Editing a minibinder against a DUF309 domain-containing protein

The target is a DUF309 domain-containing protein with this sequence: MTMELDWSCGELAEGLRCYCAEEFFLAHEHWELVWLRLPEPEKTFLQALIQVAAAFHHLQRGNRQGAESLLRHAQRRMEPLPDVFGGIAVEPLRRQIEERLSALEARDMPLLRLASPQIQPARTRSSDVGVPAKRGFPSGMTNKGSYT

The starting design is a helical minibinder of 94 residues: SRREKRRIRREILRVLRIVRRSLAGRENAEEGLDYLFRIHILYSFFNGDDNEVLEEIARAKREAAEAGADEEALRALEELEEELRRAAREAMRQ

Predicted starting complex, target first:
């Protein structure tokens, strides 16, 4: 019954690799094979990542307004997620999305200079399964009630 | 590539017909919203002006309204149509 996002293999890994290489169309194609079958909230999180990839595809083609729209939707989808989710550090991802939206709204930056948000693994990623966290594992997952 | 664009366009039209049945028949509104998300993403990557796609989304919106689809579905269709028309205008300027 446990449905974990495994970024080390399969279509999730291939999509992430493509995203990091700025191959946003390909990243979307890999993730598209997965997201519909995921349970919530994993489905919403992957949808948000797909929207970020699509936004930066638009920026590569000079479409500011399309990118802005997609990033706002991605931001909304990530808002209720905890600071660490699915093995990913979500808080820095949300912060980077906000920064990109602010830059786009200001209209004083060249679109080609906006880097895609970095998707970073959570700090202590070596093993989260079956062993109590002894390395100060994210208290952020337990405060504020952001589990949903 | 032209082959990829034709495939994406074909998939958009296929999914739009499913959405029309789902929302107009008022069956499984949640699934209909999932398919609208997919259409929006596919159209983002299609990046073209296509009258048939625009006509199909307009038809889906009209049919959903006539069938009494809920407000969330109608708003999603309206937002999608607006986005697609805006993208079409941008494509014509290039």
């Amino acid at each position: 019954m446990t449905m974990e996002l495994d970024w080390s293999c399969g279509e999730l890994a291939e999509g992430l690799r493509c995203y990091c290489a700025e191959e946003f169309f390909l990243a979307h194609e890999h993730w598209e094979l997965v997201w519909l079958r995921l349970p919530e909230p994993e489905k919403t999180f992957l949808q948000a990542l797909i929207q970020v990839a699509a936004a930066f595809h638009h920026l590569q083609r000079g479409n500011r307004q399309g990118a802005e729209s997609l990033l706002r939707h991605a931001q909304r989808r990530m808002e209720p997620l905890p600071d660490v989710f699915g093995g990913i550090a979500v808080e820095p991802l949300r912060r980077q999305i906000e920064e990109r939206l602010s830059a786009l709204e200001a209209r004083d930056m060249p679109l080609l200079r906006l880097a895609s948000p970095q998707i970073q693994p959570a700090r202590t990623r070596s093993s989260d399964v079956g062993v109590p966290a002894k390395r100060g594992f994210p208290s952020g997952m337990t405060n504020k009630g952001s589990y949903t | 590539s032209r082959r990829e664009k034709r495939r994406i366009r074909r998939e958009i039209l296929r999914v739009l017909r499913i959405v029309r049945r789902s929302l107009a028949g008022r069956e499984n509104a949640e699934e209909g919203l999932d398919y609208l998300f997919r259409i929006h993403i596919l159209y983002s990557f299609f990046n073209g002006d296509d009258n048939e796609v625009l006509e199909e989304i307009a038809r889906a919106k009209r049919e959903a309204a006539e069938a009494g689809a809920d407000e969330e579905a109608l708003r999603a269709l309206e937002e999608l149509e607006e986005e697609l028309r805006r993208a079409a205008r941008e494509a014509m300027r290039q």

The binder lays its second helix across a mostly helical face of the target. Along that helix, D34 and R38 form salt bridges with target K43 and E32, F37, I41 and F45 pack against aromatic, aliphatic and polar side chains, and S44 rests on target H58. From the first helix, E4 and I8 touch target F25, while R86 in the fourth reaches target Q65.

All structures and binding outcomes here are computed, not measured in the lab. Each design is made from, and compared with, the best so far, called the incumbent.

Design 1. D34F+Q94N — predicted call: far worse. The model cannot place this binder with confidence. In the incumbent, D34 lies against target W35 and L36 and pairs with K43, whereas terminal Q94 only grazes target R61. Phenylalanine cannot form that salt bridge, which makes D34F the likelier cause, though the edits are not separated.

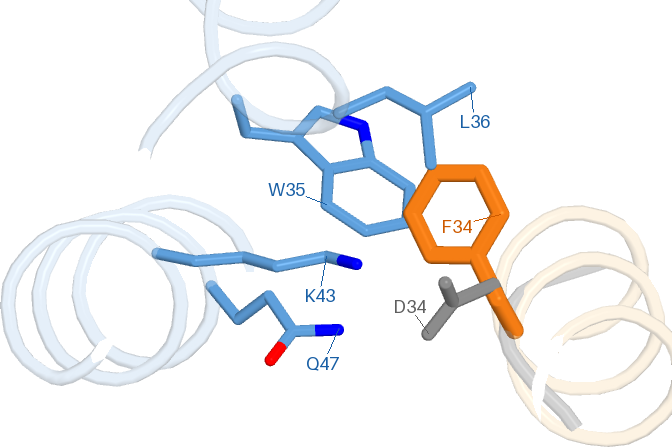
D34F laid onto the earlier design's pose near target W35, L36 and K43, with the old side chain gray, the new one orange and target residues blue. Throughout, dashed lines are the polar contacts of just the one model drawn; the text follows the consensus of the predictions, so the two can differ.

Design 2. From what the model says, D34W+F37L likely diminishes binding greatly. Again no reliable pose emerges. Tryptophan removes the charge facing target K43, and leucine replaces a ring that packs against target W35, Q47, I50, Q51 and R77. Either loss could be responsible.

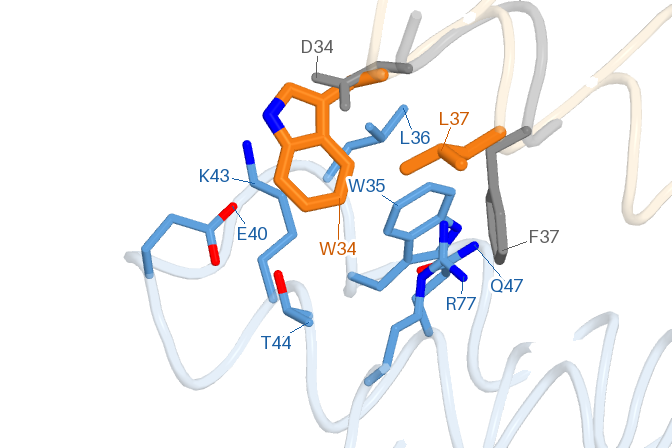
D34W+F37L with target W35, L36, K43, Q47 and R77.

Design 3. Taken alone, the I18A+F45I+N51P variant is predicted to bind less tightly than the incumbent. F45 nestles among target F24, F25, H28, A54 and H57; isoleucine loses F24 and A54, suggesting that it fills this ring-lined site less well. Binder H40 gains packing on target H73, and E79 a salt bridge to target R76, without making up the deficit. Positions 18 and 51 make no steady contact, but their edits could affect the binder's helices.

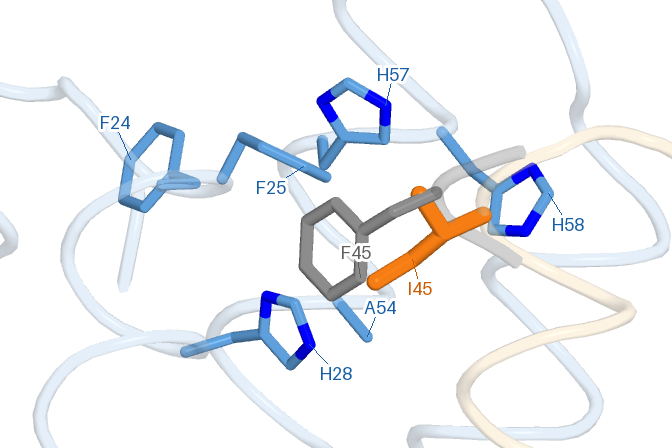
F45I with target F24, F25, H28, A54 and H57.

Design 4. Carrying R26G+E82R+M92Q, the binder is improved in predicted binding and becomes the incumbent. Position 26 is in a loop, and 82 and 92 are in the fourth helix. None holds a contact with the target before or after, so contacts do not explain the gain.

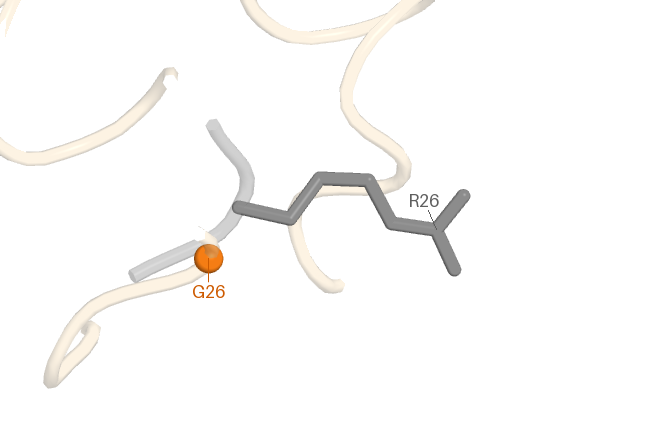
R26G, with no target residue close enough to be drawn.

Design 5. With E30R+E63R+Q92M, the binder is predicted to underperform the incumbent by a wide margin. E30, in the second helix, only brushes target K43, and arginine loses that touch, perhaps through charge repulsion. Positions 63 and 92 stay clear of the target. Elsewhere, binder R38 stops packing on target E32, and F45 on target F24. No single edit can be blamed.

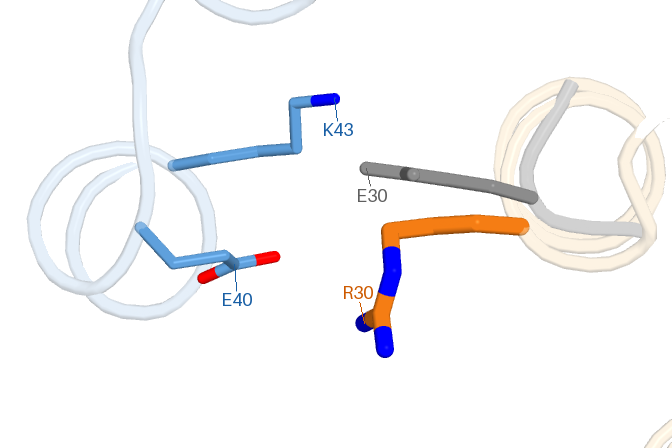
E30R with target E40 and K43.

Design 6. The binder is altered by F37Y+E90D, and its modelled grip is greatly loosened. The pose shifts. Tyrosine keeps only a faint touch on target Q47, possibly because its hydroxyl fits poorly where phenylalanine packed. In the fourth helix, the shorter D90 loses the contact E90 had with target Q65. Binder D34, I41 and E83 also lose contacts with target W35, H28 and H73, respectively.

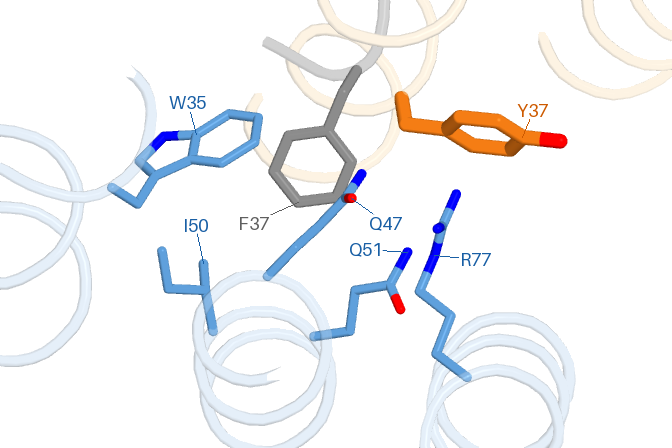
F37Y with target W35, Q47, I50, Q51 and R77.

Design 7. E30Y+F45T+N47A — predicted call: far worse. The binder finds no dependable placement. E30 and the loop residue N47 touch the target only lightly in the incumbent, so suspicion falls mainly on position 45, where a small, polar threonine cannot cover the aromatic site as phenylalanine does.

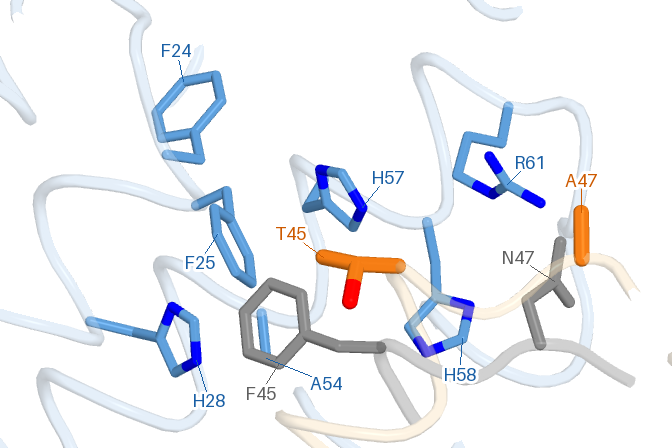
F45T+N47A with target F24, F25, H28, H57 and R61.

Design 8. From what the model says, D34W+E79N+E90R likely weakens binding sharply. There is no trustworthy pose to inspect. The edits remove acids beside target K43, H73 and Q65, respectively. An aromatic at 34 has accompanied a lost pose each time, hinting that packing near target W35 cannot replace the salt bridge, though other edits were always present.

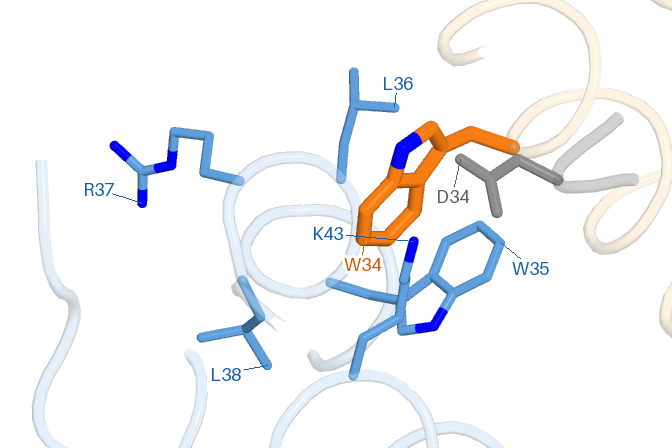
D34W with target W35, L36 and K43.

Design 9. The I18Q+G32A variant is expected to bind more tightly than the incumbent, and takes its place. Neither position makes steady contact, although binder R86 now packs on target Q65. Alanine favors a helix more than glycine does, so G32A might steady the second helix, but its share cannot be separated from that of I18Q in the first.

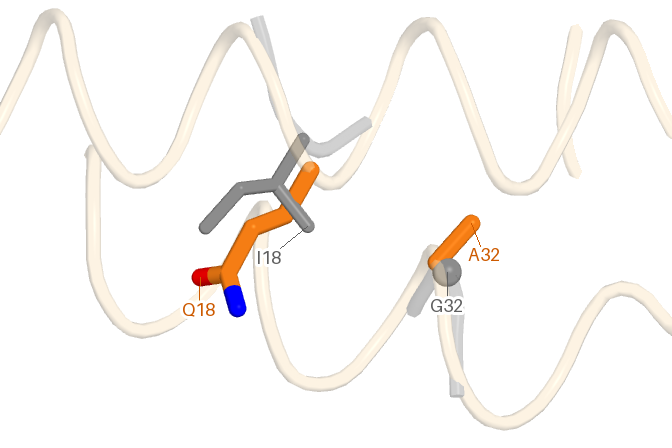
I18Q+G32A, with no target residue close enough to be drawn.

Design 10. Carrying E4H, the binder is about unchanged in predicted binding, and the incumbent stays. E4 just skims target F25, while histidine packs against it. Rings pair readily, but this extra contact seems to add little.

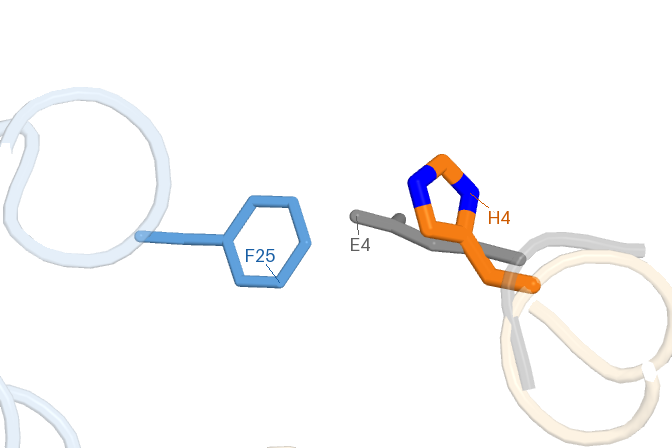
E4H with target F25.

Design 11. With E4K+F37D+F45L, the binder falls far short of the incumbent in predicted binding. The model settles on no pose. Aspartate brings a charge to the site beside target W35 and I50, and leucine takes the ring out of the site at target F24 and F25. These seem likelier causes than lysine at the lightly engaged position 4.

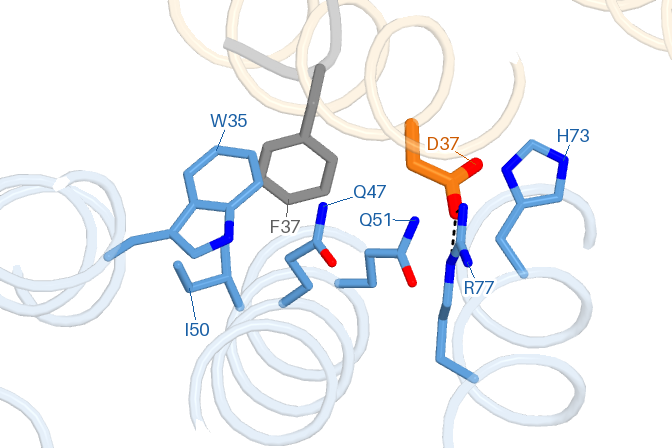
F37D with target W35, Q47, I50 and Q51.

Design 12. The edits R17E+Y35H tighten the modelled grip, giving a new incumbent. Neither residue, in the first and second helices, steadily touches the target, so the effect is presumably indirect. In the fourth helix, the backbone of A87 gains a hydrogen bond to target N63, and E90 gains one to the backbone of target R64, while R86 leaves target Q65. Binder R38 moves its packing from target E32 to W35.

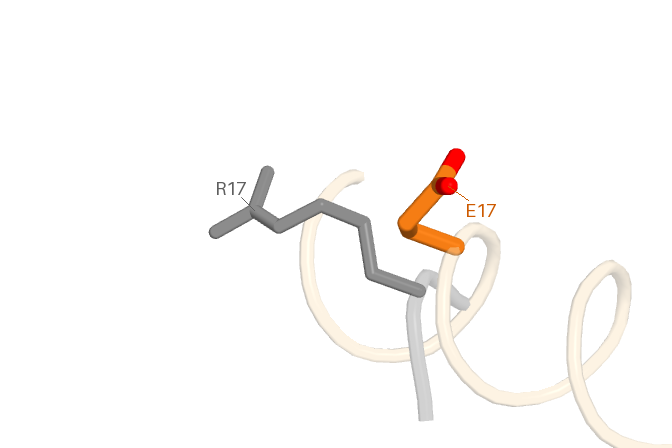
R17E, with no target residue close enough to be drawn.

Design 13. K61R — predicted call: better, and it is carried forward. This third-helix position keeps its positive charge and makes no steady target contact with either side chain. Binder D34 loses its packing on target L36, which does not account for the improvement.

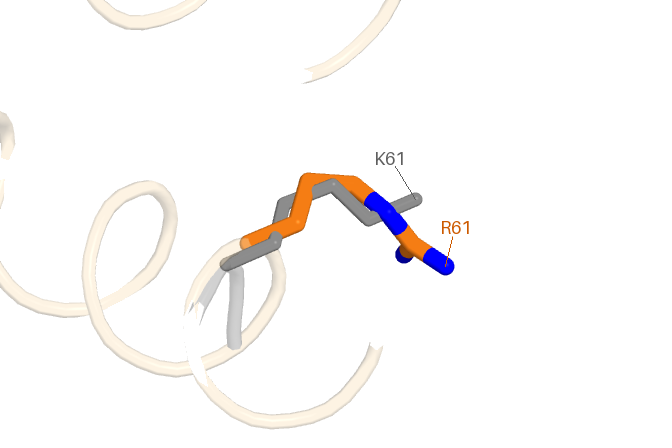
K61R, with no target residue close enough to be drawn.

Design 14. From what the model says, S44Y+E90S likely reduces binding a great deal. S44 packs on and hydrogen bonds to target H58. Y44 bonds to it through the backbone and spreads onto target G66, S69 and L70. Serine at 90 gives up the glutamate's packing on target N63, R64 and Q65, and its hydrogen bonds to the backbone of the latter two. Binder F37 and H40 gain contacts, but E83 and A87 lose theirs with target S69 and N63.

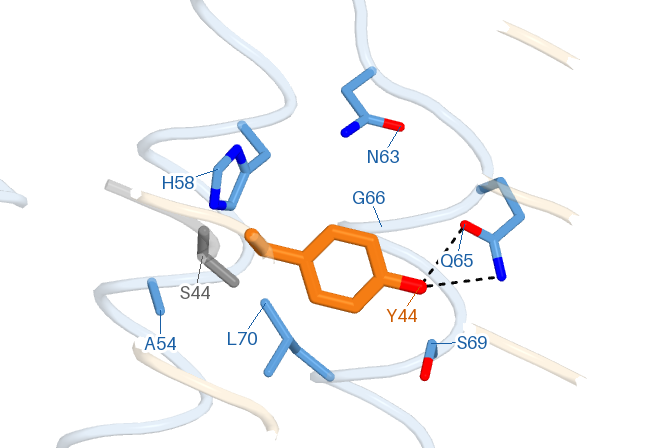
S44Y with target H58, G66, S69 and L70.

Design 15. The S44Y+F45W variant is predicted to bind far less tightly than the incumbent. Y44 again packs widely, now hydrogen bonding to target Q65 and S69, and W45 trades target F24 for H58. Despite gains at binder D34, F37 and H40, I41 loses target H28, and the same E83 and A87 contacts vanish although E90 is retained. That repetition suggests the bulky tyrosine displaces the fourth helix, though it is never tested alone.

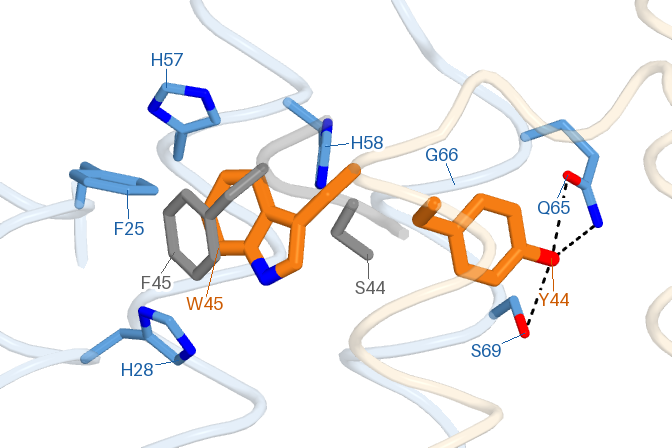
S44Y+F45W with target F25, H28, H57, H58, Q65 and S69.

The best overall is design 13, which carries R17E+I18Q+R26G+G32A+Y35H+K61R+E82R+M92Q and is predicted to bind far better than the start, with a confidently modelled interface: SRREKRRIRREILRVLEQVRRSLAGGENAEEALDHLFRIHILYSFFNGDDNEVLEEIARARREAAEAGADEEALRALEELERELRRAAREAQRQ

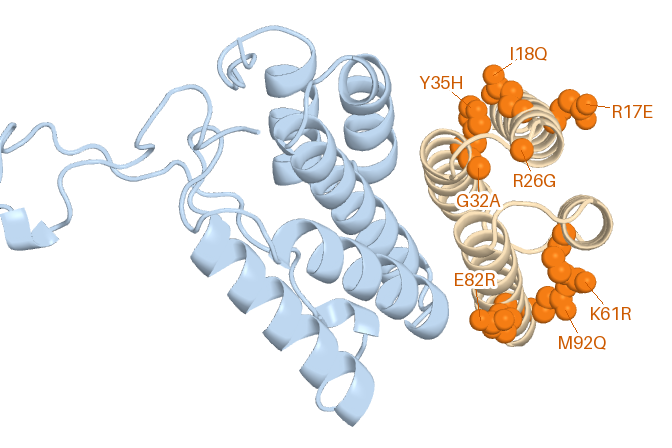
The final complex, with the target pale blue, the binder pale orange and side chains that differ from the start as orange spheres.

For this target, the predictions favor a second helix with phenylalanine at 37 against target W35, Q47, I50 and Q51, isoleucine at 41 against target H28, I50 and Q51, and phenylalanine at 45 among target F24, F25, H28, A54 and H57. Around these, they favor an acid at 34 for target K43, a base at 38 for target E32, and a small hydrogen-bonding residue at 44 for target H58. Binder H40 and N47 add contacts with target L70 and H57. The fourth helix supplies a polar flank, with E83 at target S69 and H73, and the A87 backbone and a long glutamate at 90 along target N63 to Q65.

The predictions disfavor aromatics at 34, tyrosine at 44, and the replacements tried at 37, 45 and 90, although all of these came with other edits. Extra contacts alone do not ensure better predicted binding: every gain here comes from positions with no steady target contact, while the main interface residues are kept.